The target is large ribosomal subunit protein uL10, from the PVC group.

Target sequence: MRPEKAAIQREIGEVLGKSRYAMLADYRGMKADQMASLRAQLRQAGTRMMVVPNSSLKYAAGAAGWQGLDGMVHGPTALVAGAGDVTAVAKILKAFAAANNIPVVRGGMMEGRVLTPEDIEALAVIEPREVLLAKLAGVLAGPMSGLVSVLKQTMSGIVCVLGAIEQKKKGQ

Starting binder: GGKEKMKRILRILYDMYSGDEDDPESIFMARAFEIMIRAVDEDDEFTEEEIQELREMAEEYGLEELLERAQ

Backbone model:
Amino acid sequence: MRPEKAAIQREIGEVLGKSRYAMLADYRGMKADQMASLRAQLRQAGTRMMVVPNSSLKYAAGAAGWQGLDGMVHGPTALVAGAGDVTAVAKILKAFAAANNIPVVRGGMMEGRVLTPEDIEALAVIEPREVLLAKLAGVLAGPMSGLVSVLKQTMSGIVCVLGAIEQKKKGQ
Amino acid sequence: GGKEKMKRILRILYDMYSGDEDDPESIFMARAFEIMIRAVDEDDEFTEEEIQELREMAEEYGLEELLERAQ
């Protein structure tokens, strides 16, 4: 194995070894300033974005127990991986794609579970850890219905986005 | 259907928080998502016992005081 290929595979393996989630995206068409902007936003969410050769990614993912990603490894591939809040990452990717039409998220994997693009889109509706925890704490001194309300709002948001995804599939 | 897709999202969220076994905030959040999963799975409302459990956990872990200071 060529030394430079082994170095790339080791770096990917190290990133995946530190990560609790990984997502793959098609970065085709991203300009250098767009890539830098997205990478900076993801870094603030404890997440690294790197462009990876597909053969190196498949090898490193297989070796590190991330083989659930294999079906997503095709064409120009960016790896988005970290140990932070997956909902924050999903929001960043959704907002960036809405503004720029790129990158296109193919899916991911978290804690041994494969994530579809639909899963990642739905996770974006969930408020980040700090915000949701603050909401729950804010109702603790009040009646029990406050806690029920926050939990129901969270579930309603998921139902709403899943319904919107389903309608888009049927109407498009 | 829609219930299975929703449970899938809730389980993903549960898994994110349940991985931090020694962090009280994560334990609290994991339990909250677990209660939501049960409610969806059984097509039922949250029980008084479940909601009281969450309140007691938050008080035991000091989450109300910690978050008030952070705000």

Every structure and binding effect here is a prediction from computer models, not a measurement.

## Round 1: position 51

Ile51Ser is a predicted loss for binding. In the binder's third helix, isoleucine rests against the target's Met144, Leu147 and Val148. Serine, small and polar, only grazes target Leu140 and Met144. The pose shifts too, and the binder's first helix gives up contacts with target Ile158 and Asp119. We can infer that this greasy patch needs a substantial hydrophobic partner. We keep isoleucine.

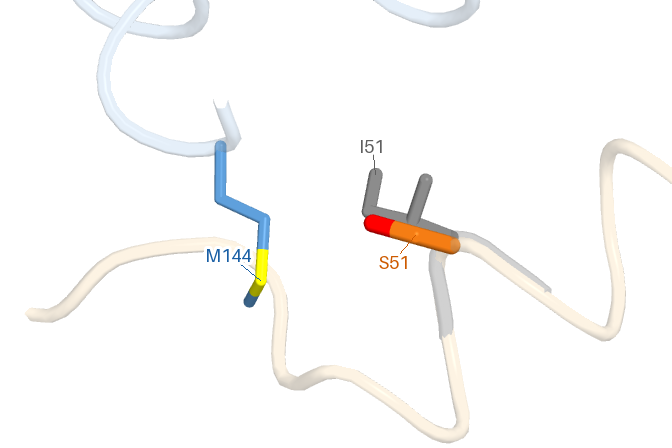
Ile51Ser near target Met144, with the old binder laid onto the new pose, the old side chain gray, the new one orange and target residues blue. Here and below, any dashes link polar atoms that lie close in one sampled model; the discussion ignores those that don't recur across predictions.

## Round 2: position 5

The sequence containing Lys5Ile is expected to bind the target more loosely. This lysine, in the first helix, lies along target Leu162 and forms a salt bridge with target Glu166. Isoleucine keeps the Leu162 contact and removes a positive charge near target Lys169, but it cannot make the bridge. The charge pair seems to be worth more than that relief from repulsion, and lysine stays.

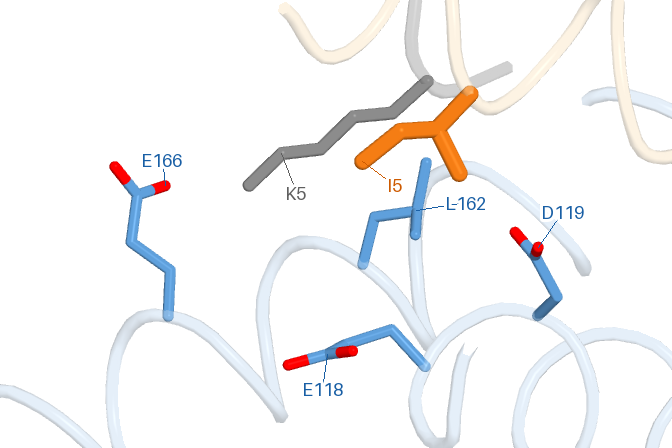
Lys5Ile with target Leu162 and Glu166.

## Round 3: position 25

Set Glu25Gly against the parent sequence, our best design so far, and the predicted advantage goes to the variant. In the second helix, glutamate pairs with target Arg129 and touches target Leu133. Glycine scarcely reaches either, and the binder's Ser26 also loses its hydrogen bond to Arg129.

So we lose contacts and still come out ahead, which the contacts alone cannot explain. Perhaps holding a charged group beside a leucine costs more than the salt bridge repays. Gly25 becomes part of the parent sequence.

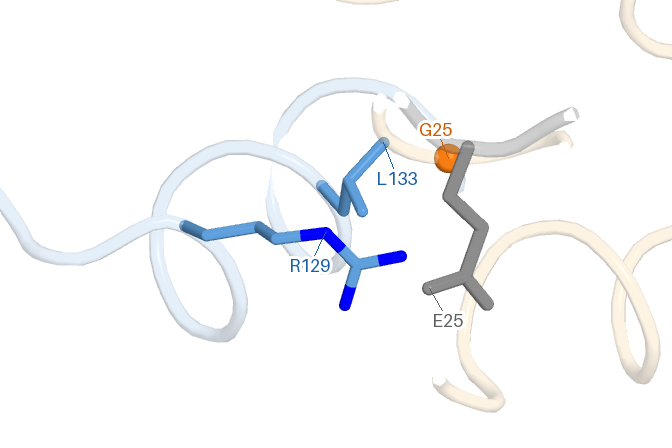
Glu25Gly with target Arg129 and Leu133.

## Round 4: position 66

Bearing the Leu66Tyr substitution, the binder is predicted to bind less strongly. Leucine sits in the fourth helix, just brushing the target's Arg129, Leu133 and Leu140. Tyrosine makes firmer contact with Leu133, yet that brings no benefit. The cause is unclear, though a rigid ring may fit this spot less comfortably. Leucine remains.

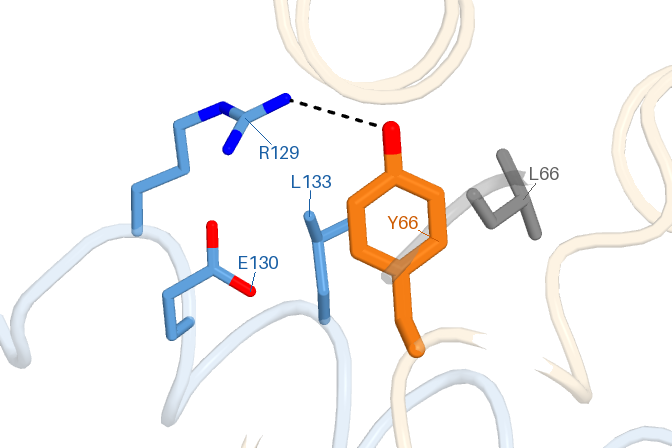
Leu66Tyr near target Arg129, Glu130 and Leu133, with the old binder laid onto the new pose.

## Round 5: position 2

Gly2Met is essentially binding-neutral in the model. Glycine, at the start of the first helix, has no lasting contact with the target. Methionine reaches target Leu162, while far along the binder Leu67 loses touch with target Leu133. These changes may cancel, or a contact so near the chain's end may count for little. The parent sequence is unchanged.

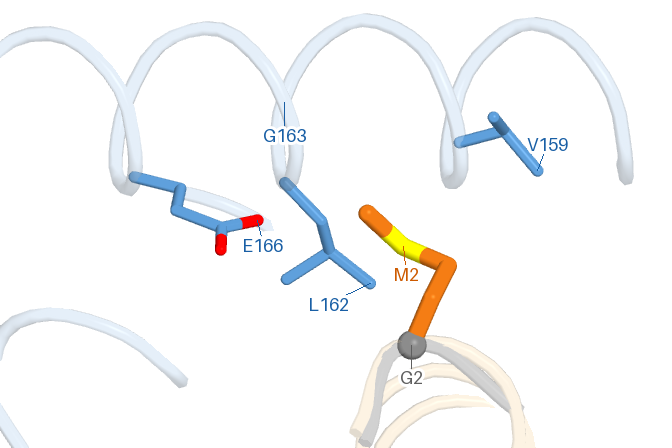
Gly2Met with target Val159, Leu162 and Glu166.

## Round 6: position 55

The sequence containing Arg55Lys is predicted to bind about as tightly as before. From the third helix, arginine hydrogen-bonds to the target backbone at Leu140 and Gly142 and leans against target Met144. Lysine preserves the backbone bonds, although the Met144 contact drops away, as does the distant bridge from binder Lys5 to target Glu166. A long, positively charged hydrogen-bond donor appears to be enough. With nothing gained, we keep arginine.

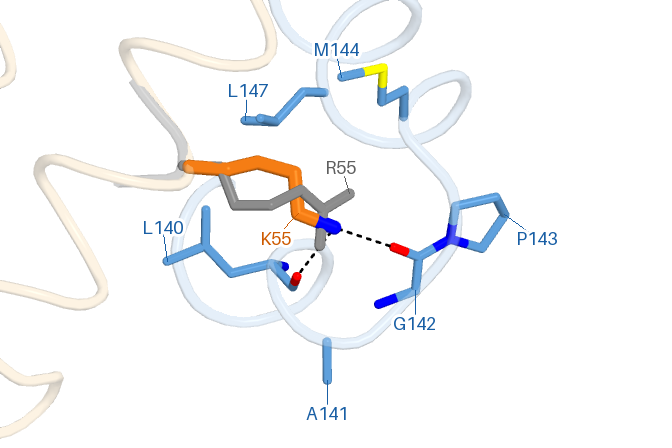
Arg55Lys with target Leu140, Gly142 and Met144.

## Round 7: position 66

Between Leu66Trp and the parent sequence, the computed binding advantage goes to the parent. Where leucine only skims the surface, tryptophan presses against target Arg129 and Leu133. Meanwhile the binder's neighboring Leu67 loses its own contact with Leu133. Tyrosine and tryptophan both add contact here and both do worse, which suggests that aromatic bulk is a poor fit. We stay with leucine.

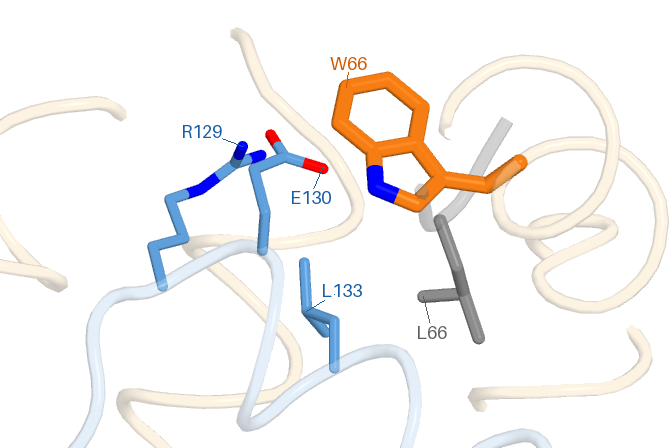
Leu66Trp near target Arg129, Glu130 and Leu133, with the old binder laid onto the new pose.

## Round 8: position 16

With the Met16Val substitution, the binder's predicted strength is about unchanged. Methionine, late in the first helix, touches the target's Asp85, Val86 and Met110, and has a backbone hydrogen bond with target Arg20. The shorter valine keeps that bond and the Met110 contact but lets go of the others. The extra reach of methionine apparently adds little, though a tie leaves it in place.

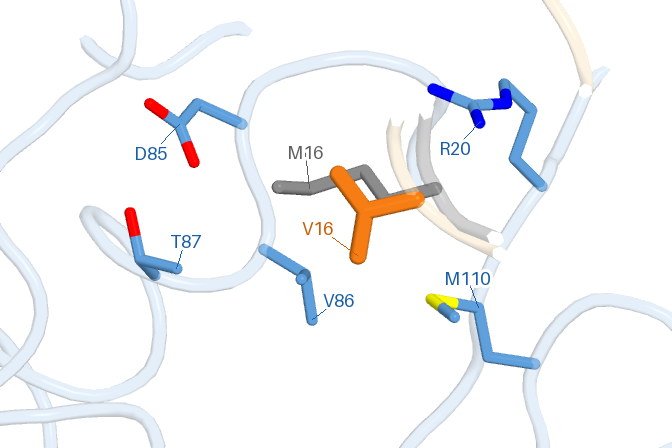
Met16Val with target Arg20, Asp85, Val86 and Met110.

## Round 9: position 9

Ile9Lys is a large predicted loss for binding. This isoleucine in the first helix nestles among the target's Asp119, Ala122 and Ile158. With lysine, the model cannot place the binder reliably, so we cannot say what the new side chain touches. A plausible reading is that a charge is badly tolerated in this largely nonpolar site, even with an aspartate nearby. Isoleucine is retained.

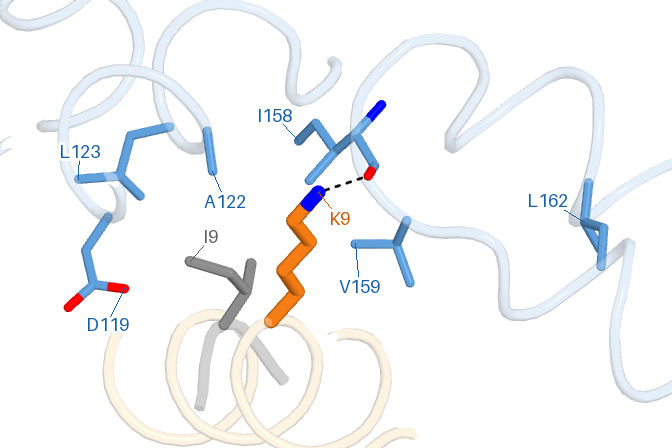
Ile9Lys with target Asp119, Ala122 and Ile158.

## Round 10: position 46

The sequence containing Phe46Leu is expected to bind far more loosely. From the loop before the third helix, phenylalanine spreads across the target's Val148, Leu151, Lys152 and Met155. Leucine holds on to Leu151 alone, and contacts along the binder's first helix rearrange. Both side chains are hydrophobic, so size and shape are the likely difference: the broad ring covers a stretch of target helix that leucine cannot. Phenylalanine stays.

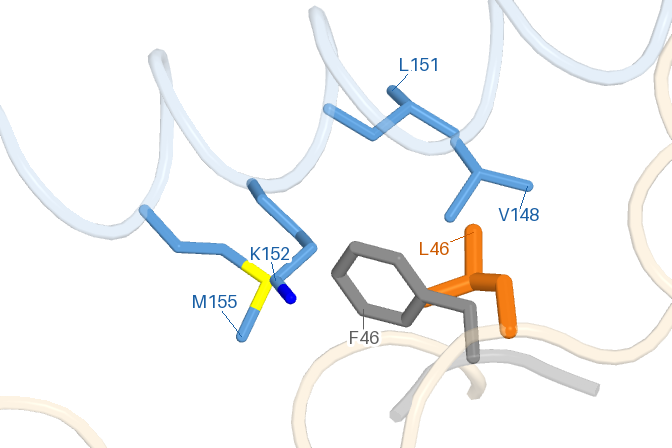
Phe46Leu with target Val148, Leu151, Lys152 and Met155.

## Round 11: position 55

Compare Arg55Thr with the parent sequence, and the parent has a large predicted advantage. Threonine makes only glancing contact with target Met144 and Leu147, and arginine's hydrogen bonds to the target backbone at Leu140 and Gly142 are gone. Recall that lysine keeps those bonds and ties, even without the Met144 contact. Together, the variants point to reaching that backbone as this position's main job. We keep arginine.

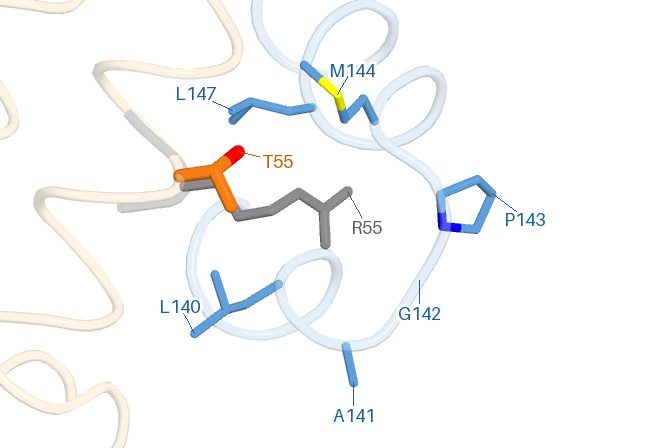
Arg55Thr with target Leu140, Gly142, Met144 and Leu147.

## Round 12: position 26

Carrying Ser26Ile, the binder is modelled to bind less strongly. In the parent sequence, this serine in the second helix hardly meets target Arg129. Isoleucine lies against that arginine, and binder Phe33 gains contact with target Leu132, but binder Leu67 loses target Leu133. A larger side chain may disturb the arrangement around Arg129, although the contacts do not settle this. Serine remains.

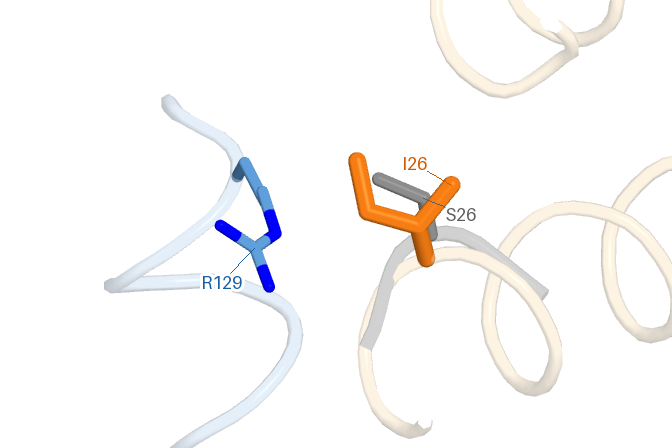
Ser26Ile with target Arg129.

## Round 13: position 25

Gly25Trp is predicted to be roughly binding-neutral. Tryptophan covers target Leu133 and Leu136, far more surface than glycine reaches, and binder Ser26 recovers its hydrogen bond to target Arg129. Notice that the smallest and largest side chains perform alike. The earlier gain therefore probably comes from removing glutamate rather than from making room. Glycine carries forward.

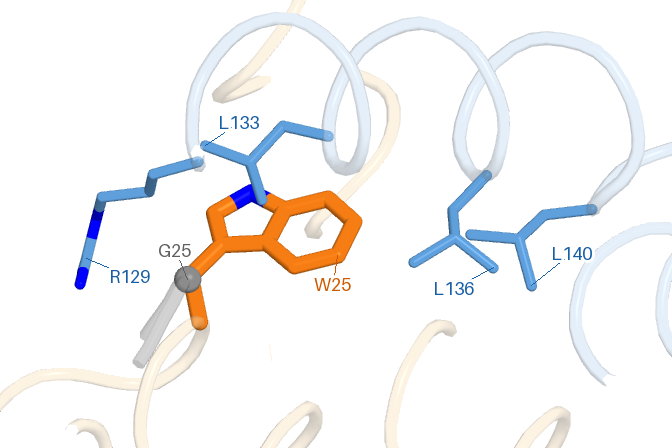
Gly25Trp with target Arg129, Leu133 and Leu136.

## Round 14: position 29

The sequence containing Met29Leu is predicted to bind more tightly. In the second helix, methionine contacts the target's Leu132, Leu133 and Leu136. Leucine keeps Leu132 and Leu133 and trades Leu136 for target Arg129, while binder Phe33 settles against Leu132. Leucine is branched and less flexible than methionine, so it may fit this leucine-rich surface more snugly and give up less freedom on binding. Leu29 joins Gly25 in the parent sequence.

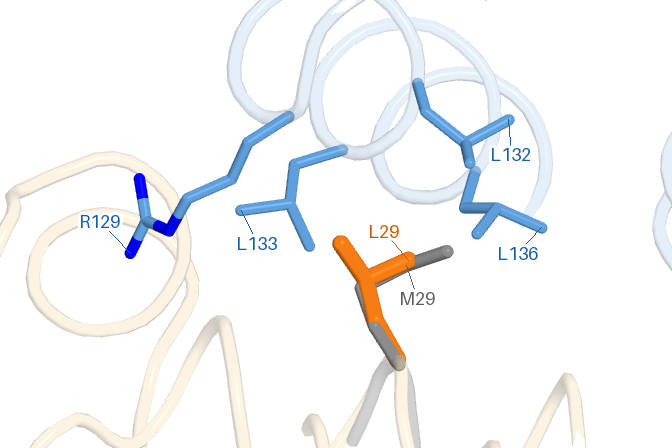
Met29Leu with target Arg129, Leu132, Leu133 and Leu136.

## Round 15: position 26

For Ser26Asn against the parent sequence, the predicted advantage lies with the parent. Asparagine forms a hydrogen bond to target Arg129, which serine only brushes. But the binder's Glu68 loses its backbone hydrogen bond with that same arginine, binder Leu67 loses target Leu133, and binder Met16 loses target Asp85. Isoleucine here also costs the Leu67 contact, so a larger residue, polar or not, may unsettle the binder's fourth helix. We keep serine.

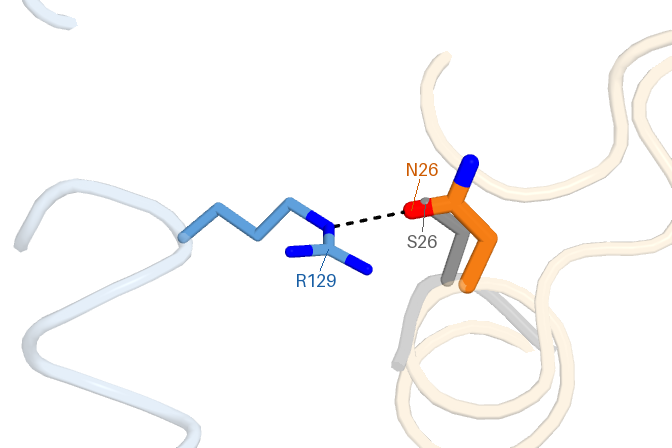
Ser26Asn with target Arg129.

## Round 16: position 58

Bearing Ala58Val, the binder is expected to bind much less strongly. Alanine, in the third helix, sits against target Leu140. Valine keeps that contact and adds target Ala137, but the distant first helix rearranges, with binder Lys5 leaving target Leu162 and binder Met6 leaving target Met155. This suggests a tight site where even a little extra bulk changes how the whole binder sits. Valine is also less suited to helices. Alanine stays.

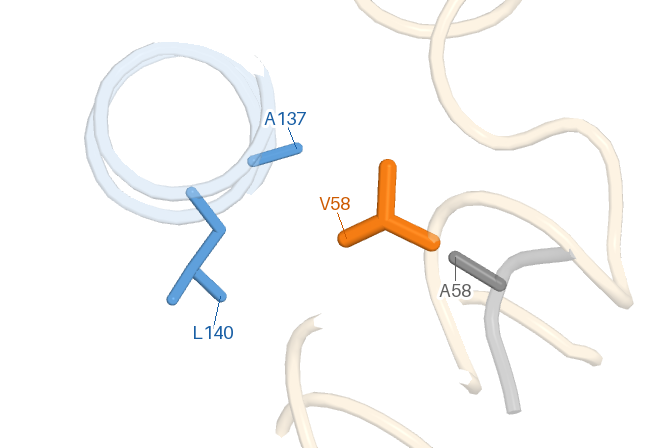
Ala58Val with target Ala137 and Leu140.

## What this target wants

The best design overall carries Glu25Gly and Met29Leu. It is predicted to bind far better than the starting binder, and its interface is modelled with confidence.

Final binder: GGKEKMKRILRILYDMYSGDEDDPGSIFLARAFEIMIRAVDEDDEFTEEEIQELREMAEEYGLEELLERAQ

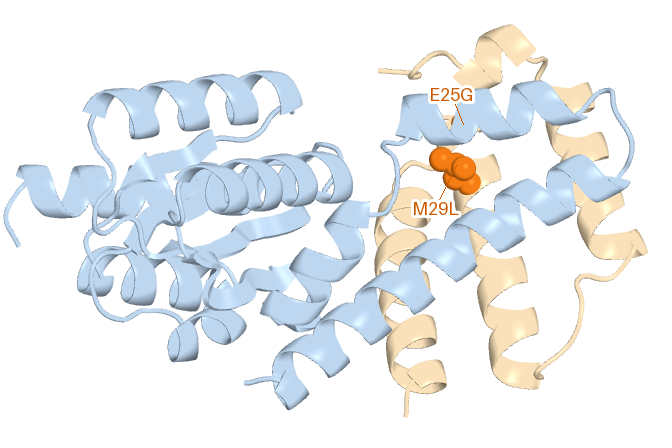
The final complex, with the target pale blue, the binder pale orange and the side chains that differ from the start as orange spheres.

The predictions favor well-fitted hydrophobic side chains against the target's helices. On the binder, that means isoleucine at 9 against target Ala122 and Ile158, phenylalanine at 46 across target Val148, Leu151 and Met155, and isoleucine at 51 against target Met144, Leu147 and Val148. Leucine is preferred at 29, facing target Leu132 and Leu133, and a small alanine at 58, facing target Leu140.

They also favor polar groups in particular places: lysine at binder position 5 to pair with target Glu166, and arginine or lysine at 55 to reach the target backbone around Gly142. Binder positions 2, 16 and 25 allow some freedom.

On the binder, the predictions argue against lysine at 9, glutamate at 25, smaller side chains at 46, 51 or 55, larger ones at 26 or 58, and aromatic rings at 66. Throughout, they favor a side chain that fits its site over one that merely adds contacts.